Redesigning a nanobody against a Desulfovibrio protein

An arginine on one of the target's helices meets a cluster of polar nanobody side chains, with a tryptophan and a phenylalanine of the target close by. The target is a large polyvalent protein associated domain-containing protein from Desulfovibrio, possibly just one domain of it. All structures and outcomes here are computed, with no binding measurements behind them.

Target sequence: MEDANGIYYYPNPSLPQVRVYVRRAEDGTIEFRMWDAEHDEVWEKHGWISMDVVNAAIELFGTERGDNWHPEAIYDASVAEALLQDKERK

Starting nanobody sequence: QVKLEESGGGLVQAGGSLRLSCAASGSTSSLFDMGWFRQAPGKEREFVADIYLPLGSPYYADSVKGRFTIYRDNYKNTVYLQMNSLKPEDTAVYYCNAVDLQGLAVYWGQGTQVTVSS

Predicted structure:
């Protein structure tokens, strides 16, 4: 999906009011930005978050948070890479 | 910084219900998720339920699925745990937890006691 803010996907297709925008930073790193139609402050307060930060959080907190904590399911690098590659072909 | 304050614990008979609340204050709009863990005497702390905050998507430990419901209040930075069909093995101190991914920080509440008598 794409609009004036860029390329995005739905982390939960049943909740289309929440989107994750994706971009490739100049260093090649995938970055994510959460958008919520019902909470305008999310765009500003979450900001662009790199895949490196998501991975660091998993490494630091994953054992403590247990088997059901999957921030990579929300900030999904595989979906982001697929969307970015598809745009780059066009 | 973020402060988490739990409430709603207490004594209840088996088969009863309680609702726990966790109110977050401070720099709360960047929190990624909020949830609940519990620790019974002599046991390790265990995961109970969590909710991804922008999504509102909940997930649960197997031991509480179908009995417990986590949800958030859209008007407040508050997360609730509705606990139904309570059993004596649910007796524990329940801790609220939250993660700020961008800040690489985890926050814990002080806990609220839930006691389920047979």
């Amino acid at each position: 999906m794409e609009d004036a803010n860029g390329i995005y996907y739905y982390p939960n297709p049943s909740l289309p009011q929440v989107r994750v925008y994706v971009r490739r930073a100049e260093d090649g790193t995938i970055e994510f930005r959460m958008w919520d139609a019902e909470h305008d402050e999310v765009w500003e307060k979450h900001g662009w978050i790199s895949m490196d930060v998501v991975n660091a959080a998993i490494e630091l907190f994953g054992t403590e948070r247990g088997d059901n904590w999957h921030p990579e399911a929300i900030y999904d690098a595989s979906v982001a890479e697929a969307l970015l590659q598809d745009k780059e072909r066009k | 910084q973020v402060k988490l304050e739990e409430s709603g614990g207490g004594l209840v008979q088996a088969g009863g219900s309680l609702r726990l609340s966790c109110a977050a204050s401070g720099s709360t709009s960047s929190l990624f998720d909020m949830g609940w863990f519990r620790q019974a005497p002599g046991k390790e702390r265990e995961f109970v339920a969590d909710i991804y905050l922008p999504l509102g998507s909940p997930y649960y430990a197997d031991s509480v699925k179908g009995r417990f419901t986590i949800y958030r209040d859209n008007y407040k930075n508050t997360v609730y745990l509705q606990m139904n069909s309570l059993k004596p093995e649910d007796t524990a101190v329940y801790y609220c937890n939250a993660v700020d991914l961008q800040g690489l920080a985890v926050y814990w509440g002080q806990g609220t006691q839930v006691t389920v008598s047979s």

Residues are numbered sequentially along each chain, without an antibody numbering scheme. The arginine is the target's R65, which starts out in salt bridges with binder D33 and D50. The binder's CDR1 and CDR2 loops also reach target K45, H46 and I74, while CDR3 lies against a largely nonpolar surface around A57 and F61. Each trial applies an edit to the running best, initially the starting design, and is compared with it.

D33I, in CDR1, is expected to reduce affinity sharply. The aspartate forms a salt bridge with target R65 and a hydrogen bond with W69. Isoleucine can do neither, and the model finds no reliable way to place this variant on the target.

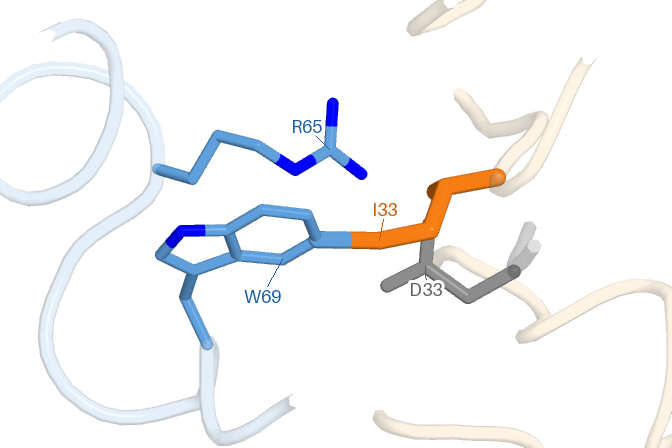
D33I beside target R65 and W69, with the old side chain in gray, the new one in orange and target residues in blue. The close-ups each come from a single predicted structure, whose polar contacts are dashed; only those that persist from model to model count as bonds in the text.

Y52W, in CDR2, comes out level in the prediction. Tyrosine hydrogen-bonds to the backbone of target H70 and rests on I74. Tryptophan gives up that bond but lies against W69, H70 and I74, while binder D50 loses its salt bridge. Broader packing may offset the losses, but the edit is not kept.

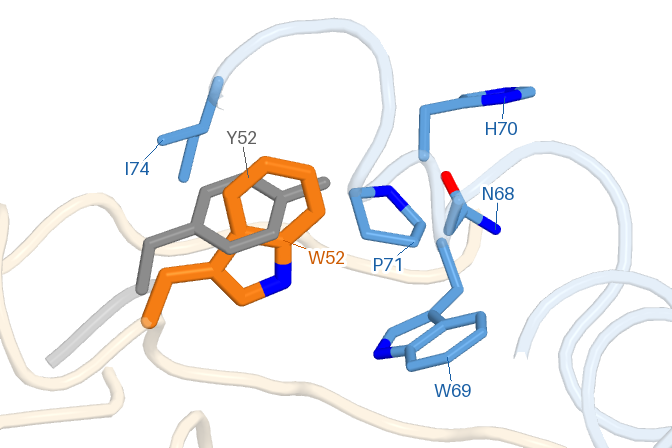
Y52W with target W69, H70 and I74.

With L104F, in CDR3, predicted affinity is about the same. Phenylalanine keeps the leucine's contacts with target A56, A57 and L60 and adds F61, while binder Q102 leaves target I49. This helical surface seems to accept either hydrophobic side chain, and leucine stays.

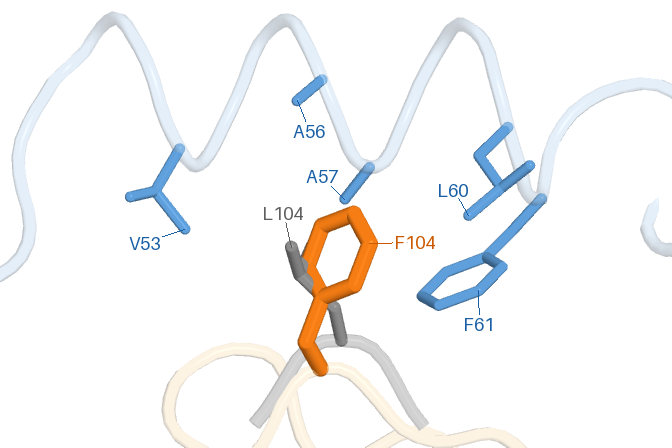
L104F with target A56, A57, L60 and F61.

D50A, in CDR2, is expected to be a stronger binder. The salt bridge to target R65 disappears, and alanine hardly reaches the arginine. Binder Y59 now hydrogen-bonds to R65, although binder F47 and V99 lose contact with target N68 and W69, respectively. Burying a charge costs favorable interactions with water, and with binder D33 already paired to R65, another carboxylate may not repay that cost. D50A enters the running best.

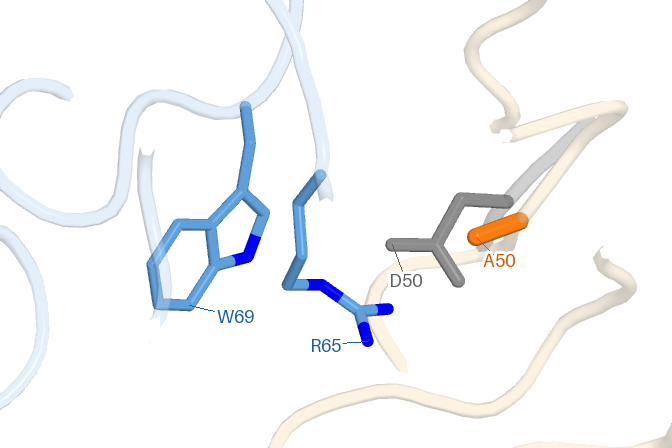
D50A with target R65 and W69.

D33F falls far behind in the prediction. An aromatic ring can stack against arginine or tryptophan, but it cannot reproduce the aspartate's salt bridge to target R65 or its hydrogen bond to W69. As with isoleucine, no dependable complex emerges, suggesting that this position needs polar chemistry.

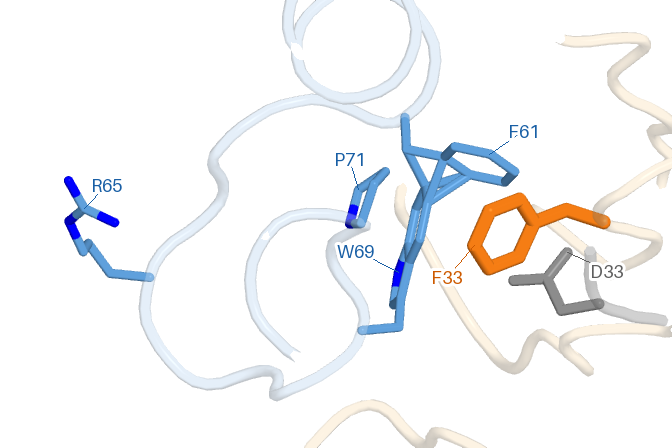
D33F with target F61, R65, W69 and P71.

Y52F is expected to be a weaker binder. The ring still sits against target W69 and I74, but without the hydroxyl it cannot bond to the H70 backbone. Binder S29, S30 and Y59 also lose interactions with target H46, K45 and R65, respectively. Since tryptophan is tolerated without that bond, what may matter is reaching H70, whether by bonding or by packing.

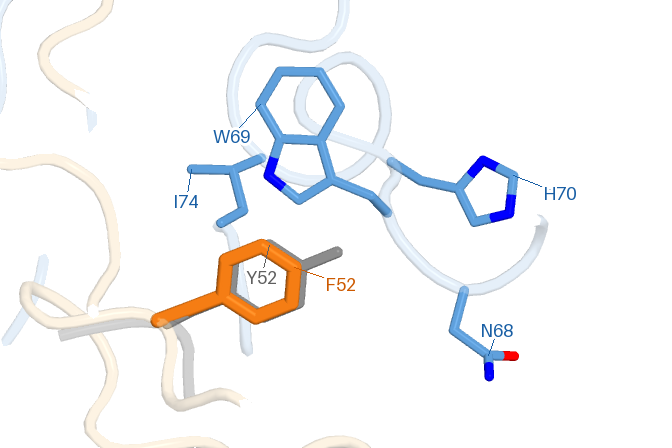
Y52F with target W69, H70 and I74.

V99P, in CDR3, is expected to reduce affinity greatly. Valine touches target F61 and R65, whereas proline keeps R65 and trades F61 for W69. Binder S30 and L55 also come away from target K45 and P11. Proline restricts the backbone and has no amide hydrogen, so a distorted loop may compound the loss of F61.

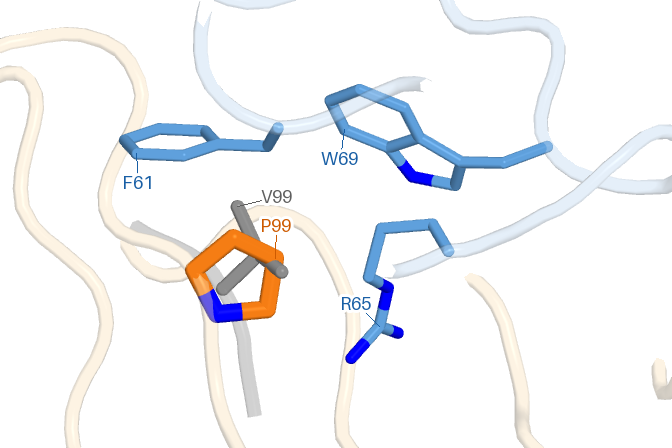
V99P with target F61, R65 and W69.

S30V, in CDR1, makes little difference to predicted affinity. Serine and valine both lie against target K45, so the hydroxyl appears dispensable. Elsewhere, binder L101 exchanges target W69 and Y75 for V54. The running best keeps its serine.

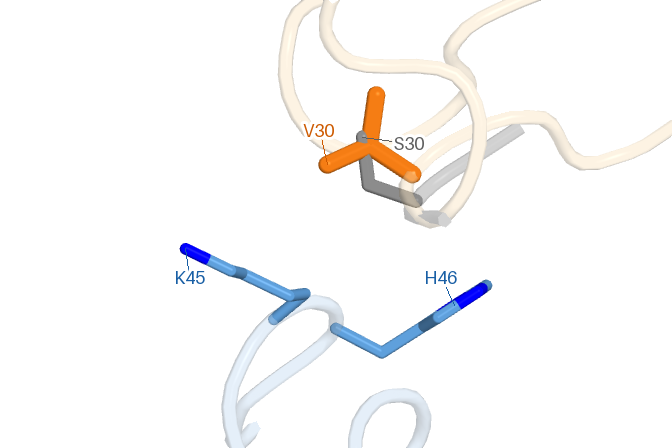
S30V with target K45 and H46.

L101K, in CDR3, is expected to be a much weaker binder. Leucine nestles among target I49, W69 and Y75, and with lysine the model cannot settle on a convincing complex. A charged amine is probably costly to bury among these hydrophobic side chains.

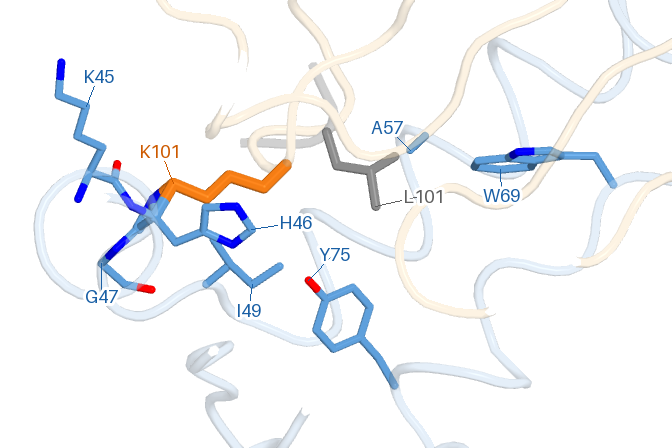
L101K with target I49, A57, W69 and Y75.

For S29T, in CDR1, the prediction is essentially a tie. Threonine preserves the contact with target K45 and the backbone hydrogen bond to H46, and also reaches E41. Binder V99 regains target W69. The added contacts bring no clear benefit, and the edit is set aside.

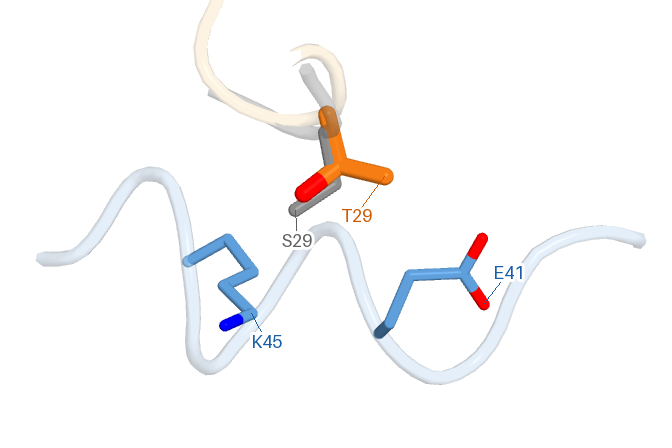
S29T with target E41 and K45.

S29A comes out ahead in the prediction. Alanine likewise keeps target K45 and adds E41, and the bond to H46 survives because it uses the binder's backbone. Threonine makes the same contacts, so they do not explain the gain. A small side chain with no hydroxyl to strip of water may simply fit better. The running best now carries D50A+S29A.

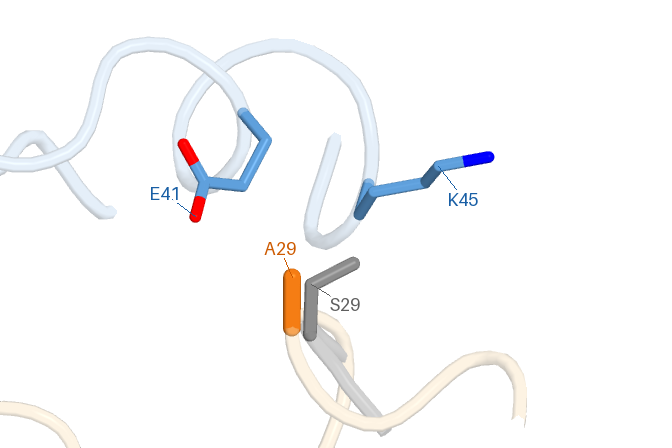
S29A with target E41 and K45.

L101R is expected to reduce affinity severely. Leucine at this stage touches target I49, A57, W69 and Y75, while the arginine variant has no trustworthy placement. Together with lysine, this suggests that a long, positively charged side chain is unsuited to the nonpolar patch.

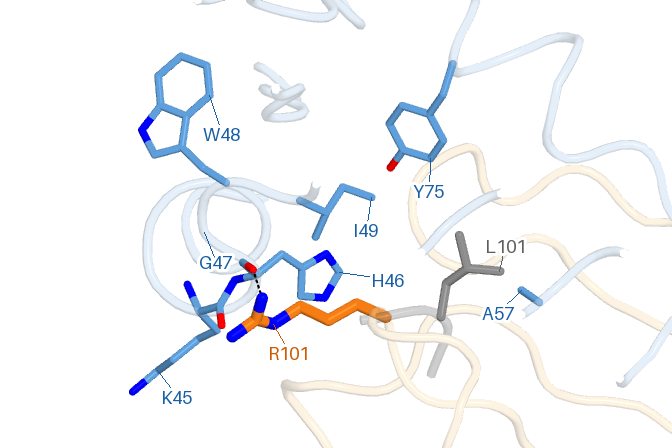
L101R with target I49, A57 and Y75.

L104S comes out far behind in the prediction. Leucine covers target V53, A56 and A57, but serine merely grazes F61, and binder L101 loses target A57 too. Given that phenylalanine is tolerated, the likely requirement is enough hydrophobic bulk to cover this face of the helix.

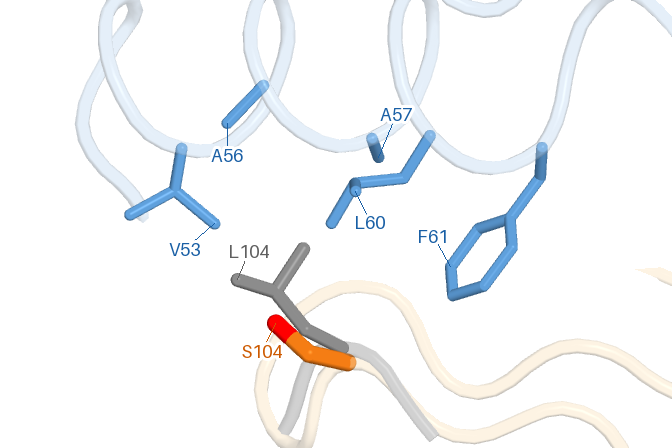
L104S with target V53, A56, A57 and F61.

Y52L is expected to reduce affinity. Tyrosine now bonds to the backbones of target N68 and H70 and packs against W69 and I74, whereas leucine only brushes I74. Binder A29, S30 and P54 lose interactions with target H46, K45 and D36, despite a new backbone bond from binder N74 to target H39. Leucine seems too short to span this site.

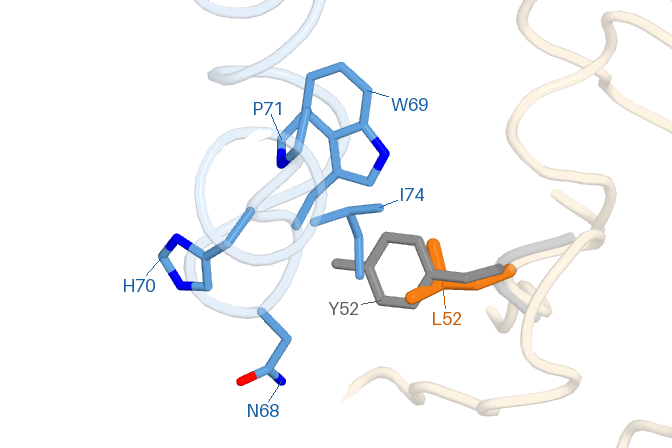
Y52L with target N68, W69, H70 and I74.

Y52F, tried again with S29A in place, comes out behind in the prediction. Phenylalanine retains only target I74, giving up W69 and the bonds to N68 and H70. Binder A29 loses target E41 and H46, and binder S30 loses K45. The recurring CDR1 losses suggest that position 52 helps seat the neighboring loop as well.

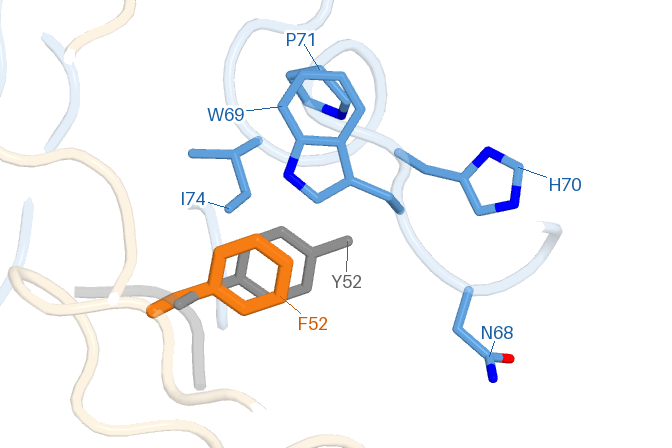
Y52F with target N68, W69, H70 and I74.

V99L is expected to enhance affinity. Leucine holds on to target F61 and R65 and extends to W69. Binder D62 gains a hydrogen bond to target N68, while binder Y52 and Y59 lose their interactions with N68 and binder L101 leaves target W69. Proline also reaches W69, so leucine's advantage may lie in touching both aromatic residues without constraining the backbone. The running best becomes D50A+S29A+V99L.

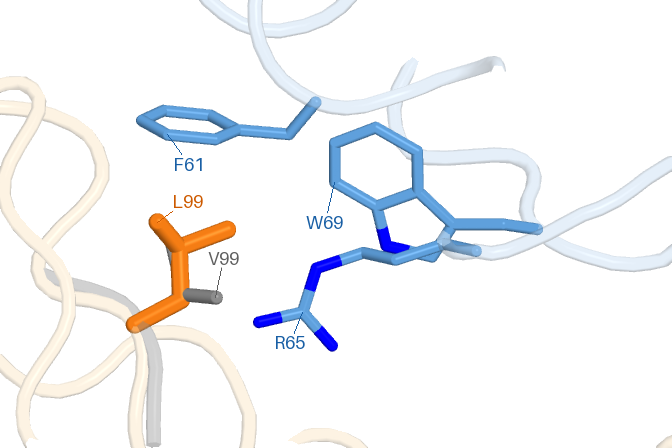
V99L with target F61, R65 and W69.

L53Y, in CDR2, is expected to be a far weaker binder. Both side chains make only glancing contact with target M34, so the contacts do not explain the drop. The larger ring might disturb the shape of the binder's own loop.

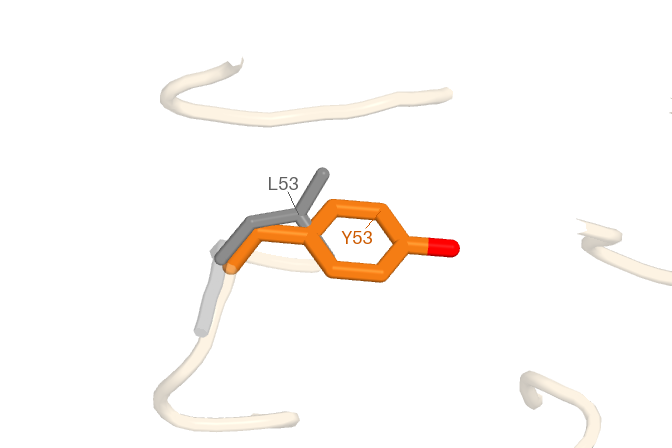
L53Y, with no target residue close enough to be drawn.

N97Y, in CDR3, ends up behind in the prediction. Tyrosine hydrogen-bonds to target R65 as asparagine does, and also packs against it. However, binder D33 loses its salt bridge to R65 and binder F37 loses contact with it. At target N68, binder Y59 regains contact as binder D62 loses its bond. The bulky ring appears to displace more valuable partners from the arginine.

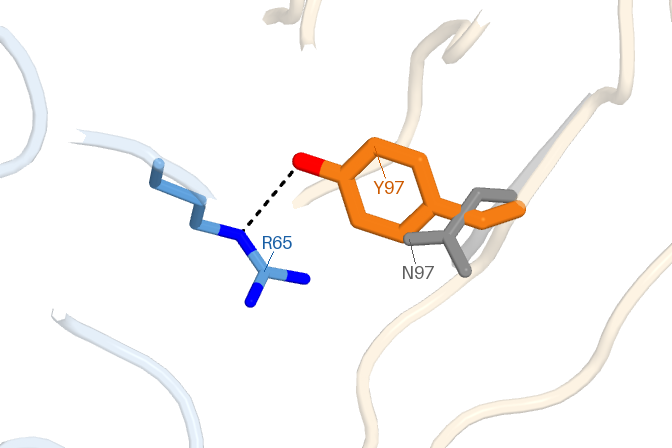
N97Y with target R65.

L101I leaves predicted affinity roughly unchanged. Leucine now touches target V53, V54, A57 and Y75, and isoleucine keeps only V54 and A57. Set against lysine and arginine, this suggests that hydrophobic character matters more here than exact shape. Leucine is retained.

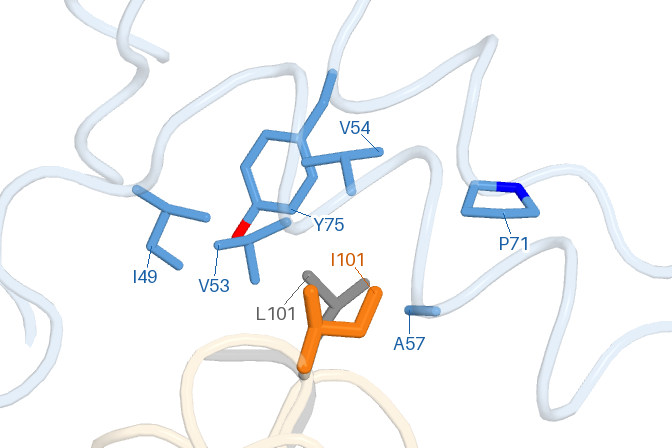
L101I with target V53, V54, A57 and Y75.

The best design overall is S29A+D50A+V99L, which is expected to be a much stronger binder than the starting nanobody and has a confidently modelled interface.

Final nanobody sequence: QVKLEESGGGLVQAGGSLRLSCAASGSTASLFDMGWFRQAPGKEREFVAAIYLPLGSPYYADSVKGRFTIYRDNYKNTVYLQMNSLKPEDTAVYYCNALDLQGLAVYWGQGTQVTVSS

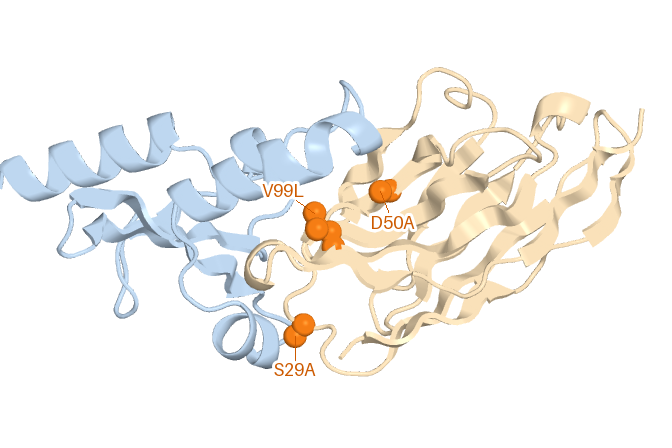
The whole final complex, with the target in pale blue, the binder in pale orange and the side chains that differ from the start as orange spheres.

Around target R65, the predictions favor a well-placed charge and uncrowded surroundings. Binder D33 supplies the salt bridge and bonds to target W69, while binder N97 and Y59 add neutral hydrogen bonds to the arginine. Binder position 50 fares better as alanine than as a further aspartate.

On the target's nonpolar surface, the predictions favor hydrophobic CDR3 side chains: leucine at 99 to span target F61 and W69, leucine or isoleucine at 101, and leucine or phenylalanine at 104. Binder position 52 does best with tyrosine or tryptophan, which reach target H70. Near target E41 and K45, alanine is preferred at binder position 29, while position 30 accepts serine or valine. Binder F32, P54 and L55 add nonpolar contacts, though their importance is untested.

The predictions argue against hydrophobic replacements for binder D33, positive charge at 101, proline at 99, serine at 104, phenylalanine or leucine at 52, and tyrosine at 53 or 97.